# Side-chain substitutions in a minibinder against a Hymenobacter PsbP C-terminal domain-containing protein

The target is a PsbP C-terminal domain-containing protein from Hymenobacter.

Target sequence: MRYLLRFLILLFLTLPAAAQKYNTALGTAPAGFRWQALPDIKAAMPLPEGWYYKADGQKGATTYFLTRDEIGESGEFQTGASLNVVRKVKAKTGRQAADYAELLMLRTGFGPGQQQLDKTSSVDGPFYKRAVRYREAPSEAEPRVVYQMALANAKTDTLYLLTFESPEKDWAEAWKLGEVMLRELVLDARL

Starting binder sequence: MKKVYTREERKIRKILEEILDDLEKAYNFHEILNSWNPGNKEIKKILKILEKLIDIVEEAIEAI

A model of the two together, with the target as the first chain:
């Protein structure tokens, strides 16, 4: 038992983070998904069958939603991914994209009713990747699990802010789809 | 028909424009934070203050 636990801990610590896909041909979408183009950022994400897609913003949309429930007139959804893209981060904020991503992650999962579950970081090609998963249990609402990932391209000074979330009761099933969406996301590193 | 500014007016405008640029960067910094974690009421307070400061500085620039 003791040696098995030590082996599992060491194996877990040595497993590489999933590589960020970029500038590659799409090929066949994963079973149960179709490719959803994110045209204004030259990207693509697998969209589960029966899920909804919305791009929000003016010409050159920089916010994207891939959600299980349709976004109604109230603008809310329960389960899904959202992606916000910020270009020229240093010009806009005074901080380079990679530095801003680090500052952002220092504040993630520590708000009222929040509990950080895990945290990862890696460098993958031109991308600095930071991710946090946390539980949010506000006193008057059903608990949720939130996965937030910041991808910073230091060469282009572009920041990708991705959130996948669901009610806690749905997380185990929702994350089976969300994990594929995030792992198979294809970006354009020249953006 | 452009307004011609005196040397002192050009100095004051440059200072105010630099302040405005800094305020806009601070605003954008906190707006991204607010989108990332919308439950933080302190960030919303900061955004309201920054909006007012930006308005004041813009009015000062226009007054010159």
């Amino acid at each position: 038992m003791r040696y098995l636990l030590r082996f599992l801990i060491l194996l877990f610590l040595t497993l590489p983070a999933a590589a960020q896909k970029y500038n590659t041909a799409l090929g066949t979408a994963p079973a149960g998904f179709r490719w959803q183009a994110l045209p204004d950022i030259k990207a693509a994400m697998p969209l589960p069958e029966g899920w909804y897609y919305k791009a929000d913003g003016q010409k050159g949309a920089t916010t994207y939603f891939l959600t299980r429930d349709e976004i109604g007139e109230s603008g809310e959804f329960q389960t899904g991914a959202s992606l916000n893209v910020v270009r020229k981060v240093k010009a806009k904020t005074g901080r380079q994209a990679a530095d801003y991503a680090e500052l952002l992650m220092l504040r993630t999962g520590f708000g009222p009713g929040q509990q950080q579950l895990d945290k990862t970081s890696s460098v993958d090609g031109p991308f600095y990747k930071r991710a946090v998963r946390y539980r949010e249990a506000p006193s008057e609402a059903e608990p949720r699990v939130v996965y937030q990932m910041a991808l910073a391209n230091a060469k282009t000074d572009t920041l990708y802010l991705l959130t996948f979330e669901s009610p806690e009761k749905d997380w185990a099933e929702a994350w089976k789809l969300g994990e594929v969406m995030l792992r198979e996301l294809v970006l354009d590193a020249r953006l | 028909m452009k307004k011609v500014y005196t040397r002192e007016e050009r100095k004051i405008r440059k200072i105010l424009e630099e302040i405005l640029d800094d305020l806009e960067k601070a605003y954008n910094f906190h707006e991204i934070l607010n989108s990332w974690n919308p439950g933080n009421k302190e960030i919303k307070k900061i955004l309201k203050i920054l909006e007012k400061l930006i308005d004041i500085v813009e009015e000062a620039i226009e007054a010159i």

All structures and outcomes here are computational, coming from prediction rather than from an assay.

## Mutant 1: T6S

Binder Thr6 sits in a loop near the N-terminus and makes no lasting contact with the target. The T6S variant is predicted to associate more readily than the parent sequence, here the starting binder, so it is carried forward. Ser6 has no stable partner on the target either, and the contacts do not explain the gain.

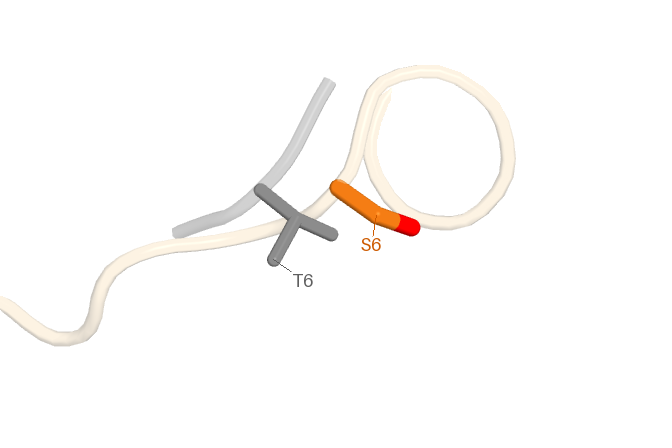
Close-up of T6S, with the old side chain gray and the new one orange; target residues, blue in other close-ups, are too distant to appear. The close-ups each come from a single predicted structure, whose polar contacts are dashed; the description keeps to bonds found in a majority of the models.

## Mutant 2: I32W

Binder Ile32, in the first helix, rests against target Val86 and Tyr100. Introduced into this binder, I32W is a large setback for predicted binding and is dropped. The mutant cannot be placed on the target with confidence. The indole is probably too bulky for the space between the target's strand and helix.

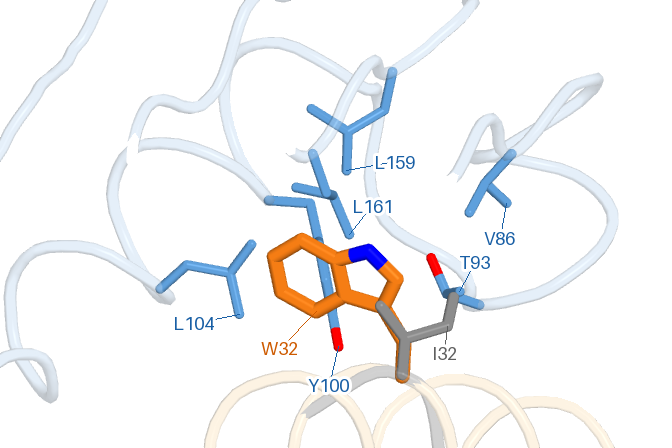
I32W laid onto the parent's pose, with target Val86, Tyr100, Leu104 and Leu161.

## Mutant 3: F29S

In the same helix, binder Phe29 lies against target Thr93, Arg95, Tyr100 and Leu103, and its backbone hydrogen-bonds to that tyrosine. What F29S does to predicted binding is weaken it, so phenylalanine stays. Ser29 keeps the backbone bond and the contact with target Thr93 but loses the remaining packing, which may account for the decline.

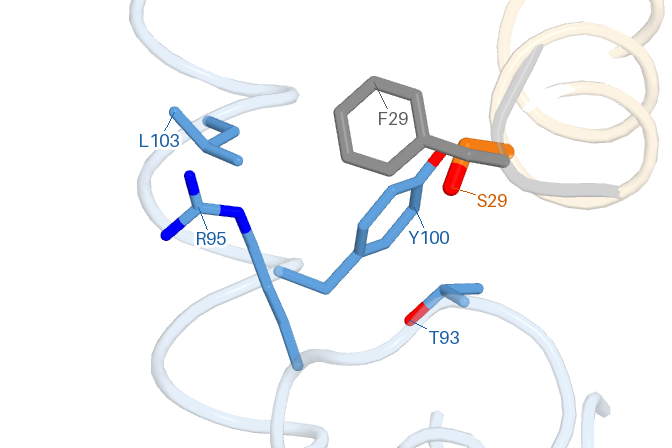
F29S beside target Thr93, Arg95, Tyr100 and Leu103.

## Mutant 4: N37E

Binder Asn37, in the loop after the first helix, only grazes target Arg107 and Gln114. The N37E variant is expected to associate more readily than the parent sequence, and it becomes the new parent. Glu37 forms a salt bridge with target Arg107. The likely benefit is that a longer, negatively charged side chain turns a marginal contact into a charge pair.

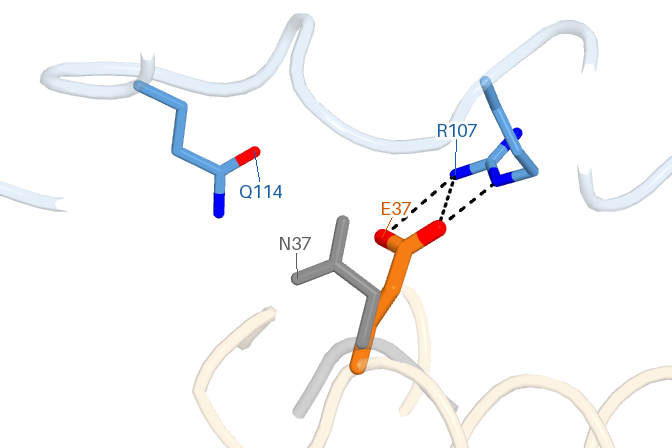
N37E with target Arg107 and Gln114.

## Mutant 5: W36V

Binder Trp36, at the end of the first helix, nestles among target Leu104, Met105, Gln148, Met149, Ala150 and Leu161. It also hydrogen-bonds to target Thr108 and, through its backbone, to target Gln148. In this binder, W36V is a severe setback for modelled binding and is discarded. No reliable pose emerges. Valine presumably cannot fill the space that the indole occupies, and its side chain offers no hydrogen bond.

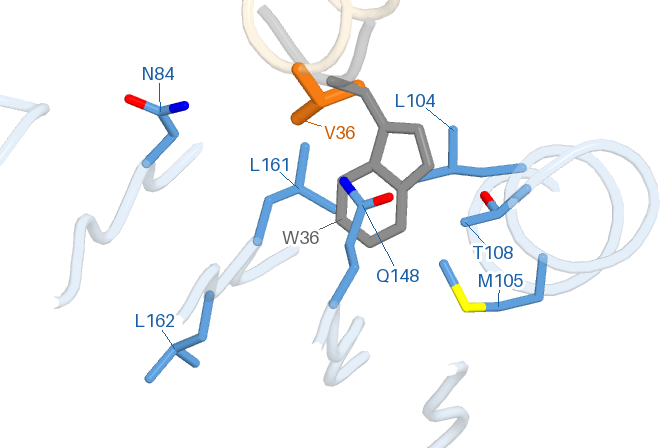
W36V among target Leu104, Met105, Thr108, Gln148 and Leu161.

## Mutant 6: I32R

This substitution puts a long, charged side chain where binder Ile32 meets target Val86 and Tyr100. The computed effect of I32R is to weaken binding greatly, and isoleucine is retained. The bound arrangement is uncertain, but burying a charge on this largely nonpolar surface would probably be costly.

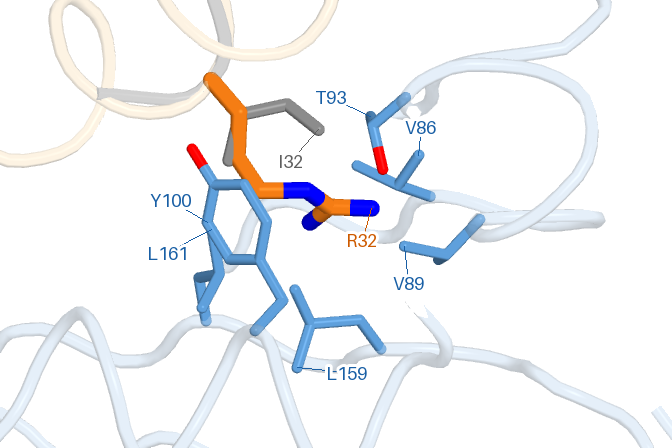
I32R laid onto the parent's pose, with target Val86, Val89, Tyr100 and Leu159.

## Mutant 7: F29S with Glu37 present

Serine again replaces binder Phe29, which still contacts target Thr93, Arg95, Tyr100 and Leu103, but the parent sequence now includes N37E. This F29S variant is predicted to associate about as readily as the parent, and it is not adopted.

As before, Ser29 keeps only its contact with target Thr93 and the backbone bond to target Tyr100. The salt bridge may make the lost packing easier to tolerate, although the contacts at position 29 do not explain the difference. The cost of a substitution can depend on the sequence around it.

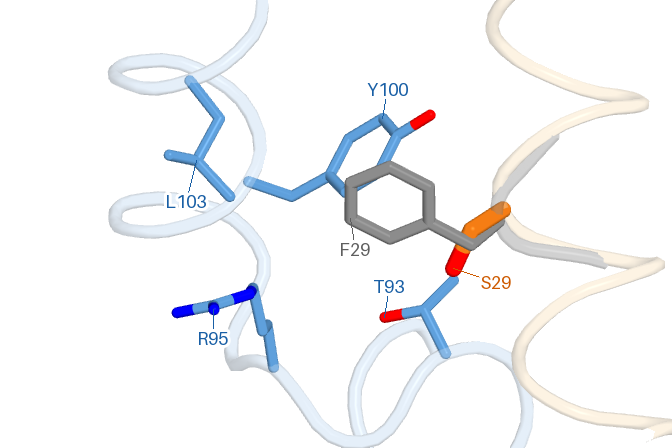
F29S with target Thr93, Arg95, Tyr100 and Leu103.

## Mutant 8: E24W

Binder Glu24, in the first helix, makes only glancing contact with target Lys92. Introduced here, E24W is a major setback for predicted binding, so glutamate stays.

Trp24 likewise just brushes that lysine. Elsewhere, binder Leu33 gains packing against target Tyr100, while binder Trp36 loses its contact with target Met105. A subtle shift of the helix, or the removal of a negative charge near the lysine, may contribute, but neither clearly accounts for so large an effect.

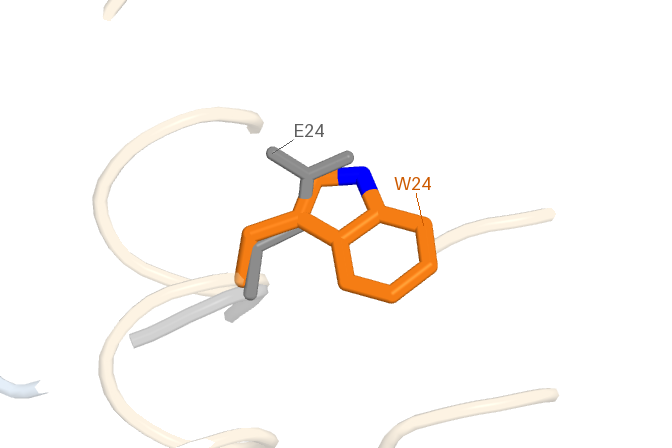
Close-up of E24W, with no target residue near enough to be drawn.

## Mutant 9: E37P

Binder Glu37 reaches from its loop to form the salt bridge with target Arg107. What E37P does to modelled binding is weaken it sharply, and the parent sequence is kept. The mutant has no dependable pose. Proline removes the charge, but the uncharged asparagine still allowed a defined interface, so proline's restricted backbone and missing amide hydrogen probably disturb the loop as well.

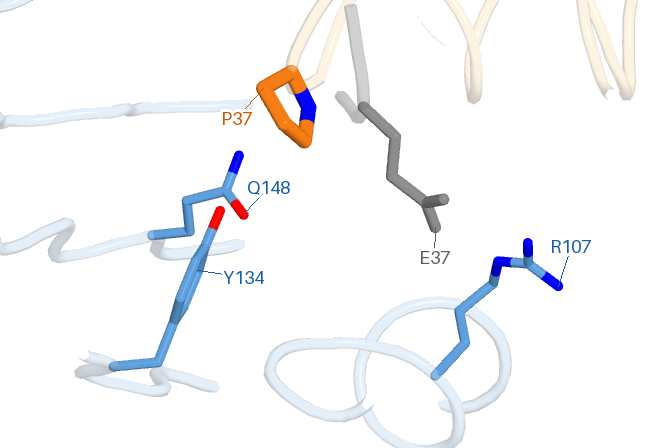
E37P laid onto the parent's pose, with target Arg107, Tyr134 and Gln148.

## Mutant 10: F29L

Here an aliphatic side chain replaces the ring of binder Phe29, which touches target Thr93, Arg95, Tyr100 and Leu103. The F29L variant is computed to associate less readily than the parent sequence and is set aside.

Leu29 retains the backbone bond and the packing with target Thr93 and Tyr100, but no longer reaches target Arg95 or Leu103. Lost packing cannot be the whole reason, because serine loses more and is roughly neutral in the same parent. Leucine's branched shape may fit this surface awkwardly.

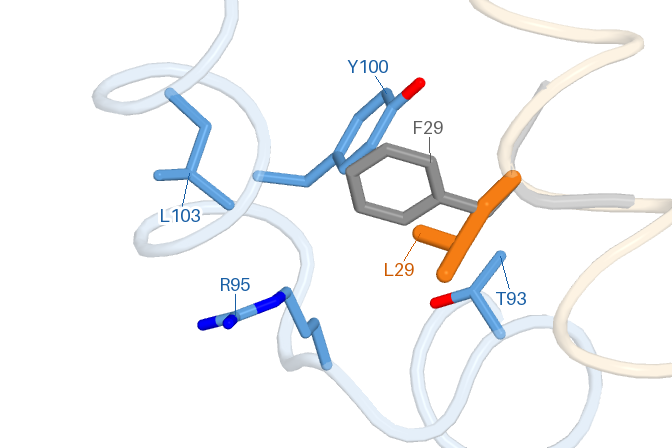
F29L beside target Thr93, Arg95, Tyr100 and Leu103.

## Mutant 11: W36L

Binder Trp36 spans the target's helical Leu104 and Met105 and its strand residues Gln148, Met149, Ala150 and Leu161. Placed in this binder, W36L is a large setback for computed binding and is not kept.

Leu36 contacts only target Leu161, and the hydrogen bonds to target Thr108 and Gln148 are gone. Binder Leu33 also loses its backbone bond to target Tyr100, suggesting that the tryptophan helps seat this whole end of the helix.

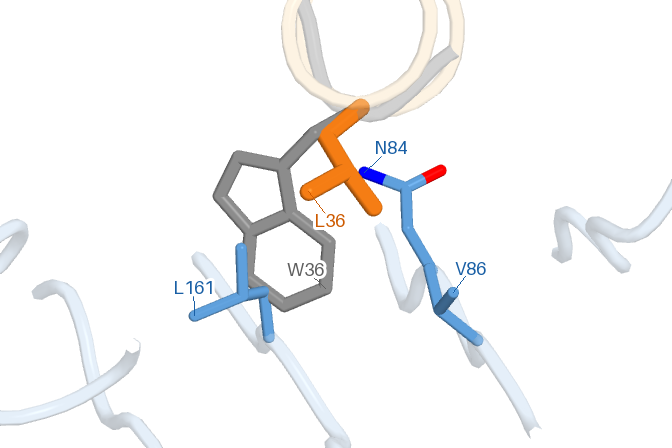
W36L, with the parent binder laid onto the mutant's pose, near target Asn84, Val86 and Leu161.

## Mutant 12: N28Q

Binder Asn28, in the first helix, leans on target Lys92 and hydrogen-bonds to its backbone. The predicted effect of N28Q is to weaken binding greatly, so asparagine remains. Gln28 still touches the lysine but loses the hydrogen bond. Both side chains end in an amide, so the extra methylene probably moves that group out of bonding position.

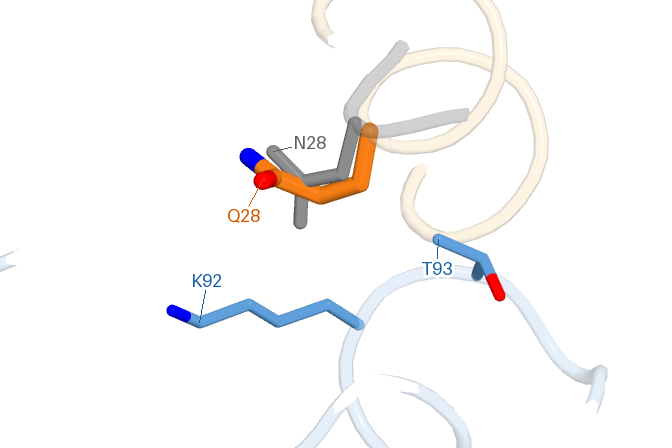
N28Q with target Lys92 and Thr93.

## Mutant 13: I32F

A flat, nonpolar ring replaces binder Ile32 at its contact with target Val86 and Tyr100. The I32F variant is expected to associate far less readily than the parent sequence and is dropped. No trustworthy pose is obtained. Taken with tryptophan and arginine, this result suggests a limit on size and shape that hydrophobicity alone cannot overcome.

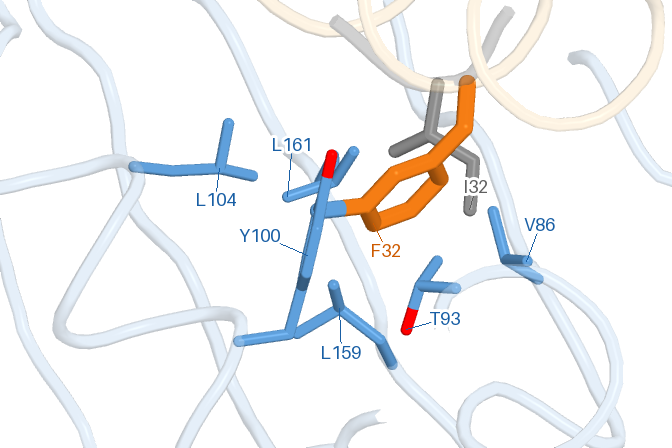
I32F among target Val86, Tyr100, Leu104, Leu159 and Leu161.

## Mutant 14: W36M

Flexible methionine replaces binder Trp36, which fills the site around target Leu104, Met105 and Leu161 and hydrogen-bonds to target Thr108. Introduced into this binder, W36M is a severe setback for predicted binding, and tryptophan stays. The mutant's placement is unresolved. Like valine and leucine, methionine lacks the indole's broad face and hydrogen-bond donor. Either or both may matter, since these substitutions remove them together.

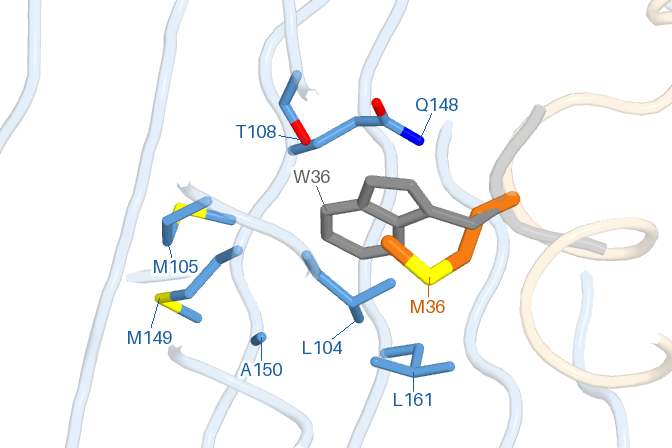
W36M laid onto the parent's pose, with target Leu104, Met105, Thr108, Gln148 and Leu161.

## Mutant 15: S35L

Binder Ser35, late in the first helix, only skims target Asn84 and Leu161. What S35L does to predicted binding is strengthen it, and the substitution is kept.

Leu35 settles against target Asn84, and binder Leu33 gains packing with target Tyr100. The larger side chain probably covers strand surface that serine hardly reaches, and leucine's greater helix propensity may also help.

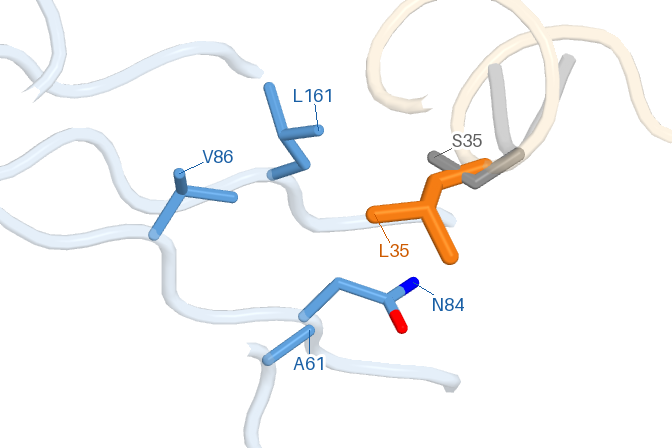
S35L with target Ala61, Asn84, Val86 and Leu161.

## T6S, S35L and N37E together

The best design of the series carries T6S, S35L and N37E. It is predicted to bind far better than the starting binder, and its interface is modelled with confidence.

Final binder sequence: MKKVYSREERKIRKILEEILDDLEKAYNFHEILNLWEPGNKEIKKILKILEKLIDIVEEAIEAI

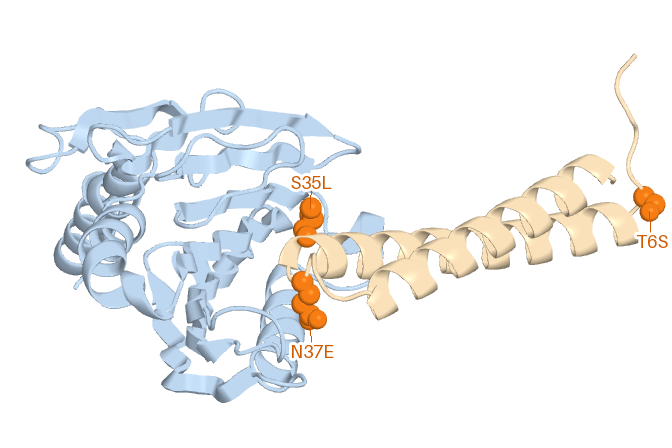
The whole final complex, with the target pale blue, the binder pale orange and the side chains that differ from the start as orange spheres.

## What this target wants from a binder

The predictions favor an interface carried by the binder's first helix and the loop after it. At its center, binder Trp36 supplies a broad ring and a hydrogen bond to target Thr108, while compact, nonpolar Ile32 fits against target Val86 and Tyr100. The short amide of binder Asn28 bonds to the backbone of target Lys92. Binder Lys25 and Leu33 also make contacts, but their alternatives are untested. Phenylalanine is the safest choice at binder position 29, although its advantage over serine depends on the background.

At the edges, the predictions favor glutamate at binder position 37 to pair with target Arg107, and leucine at 35 to cover target Asn84. They also prefer binder Ser6, for no evident interface reason. They argue against bulky residues at binder position 32, smaller hydrophobic ones at 36, a longer amide at 28, leucine at 29, proline at 37 and tryptophan at 24.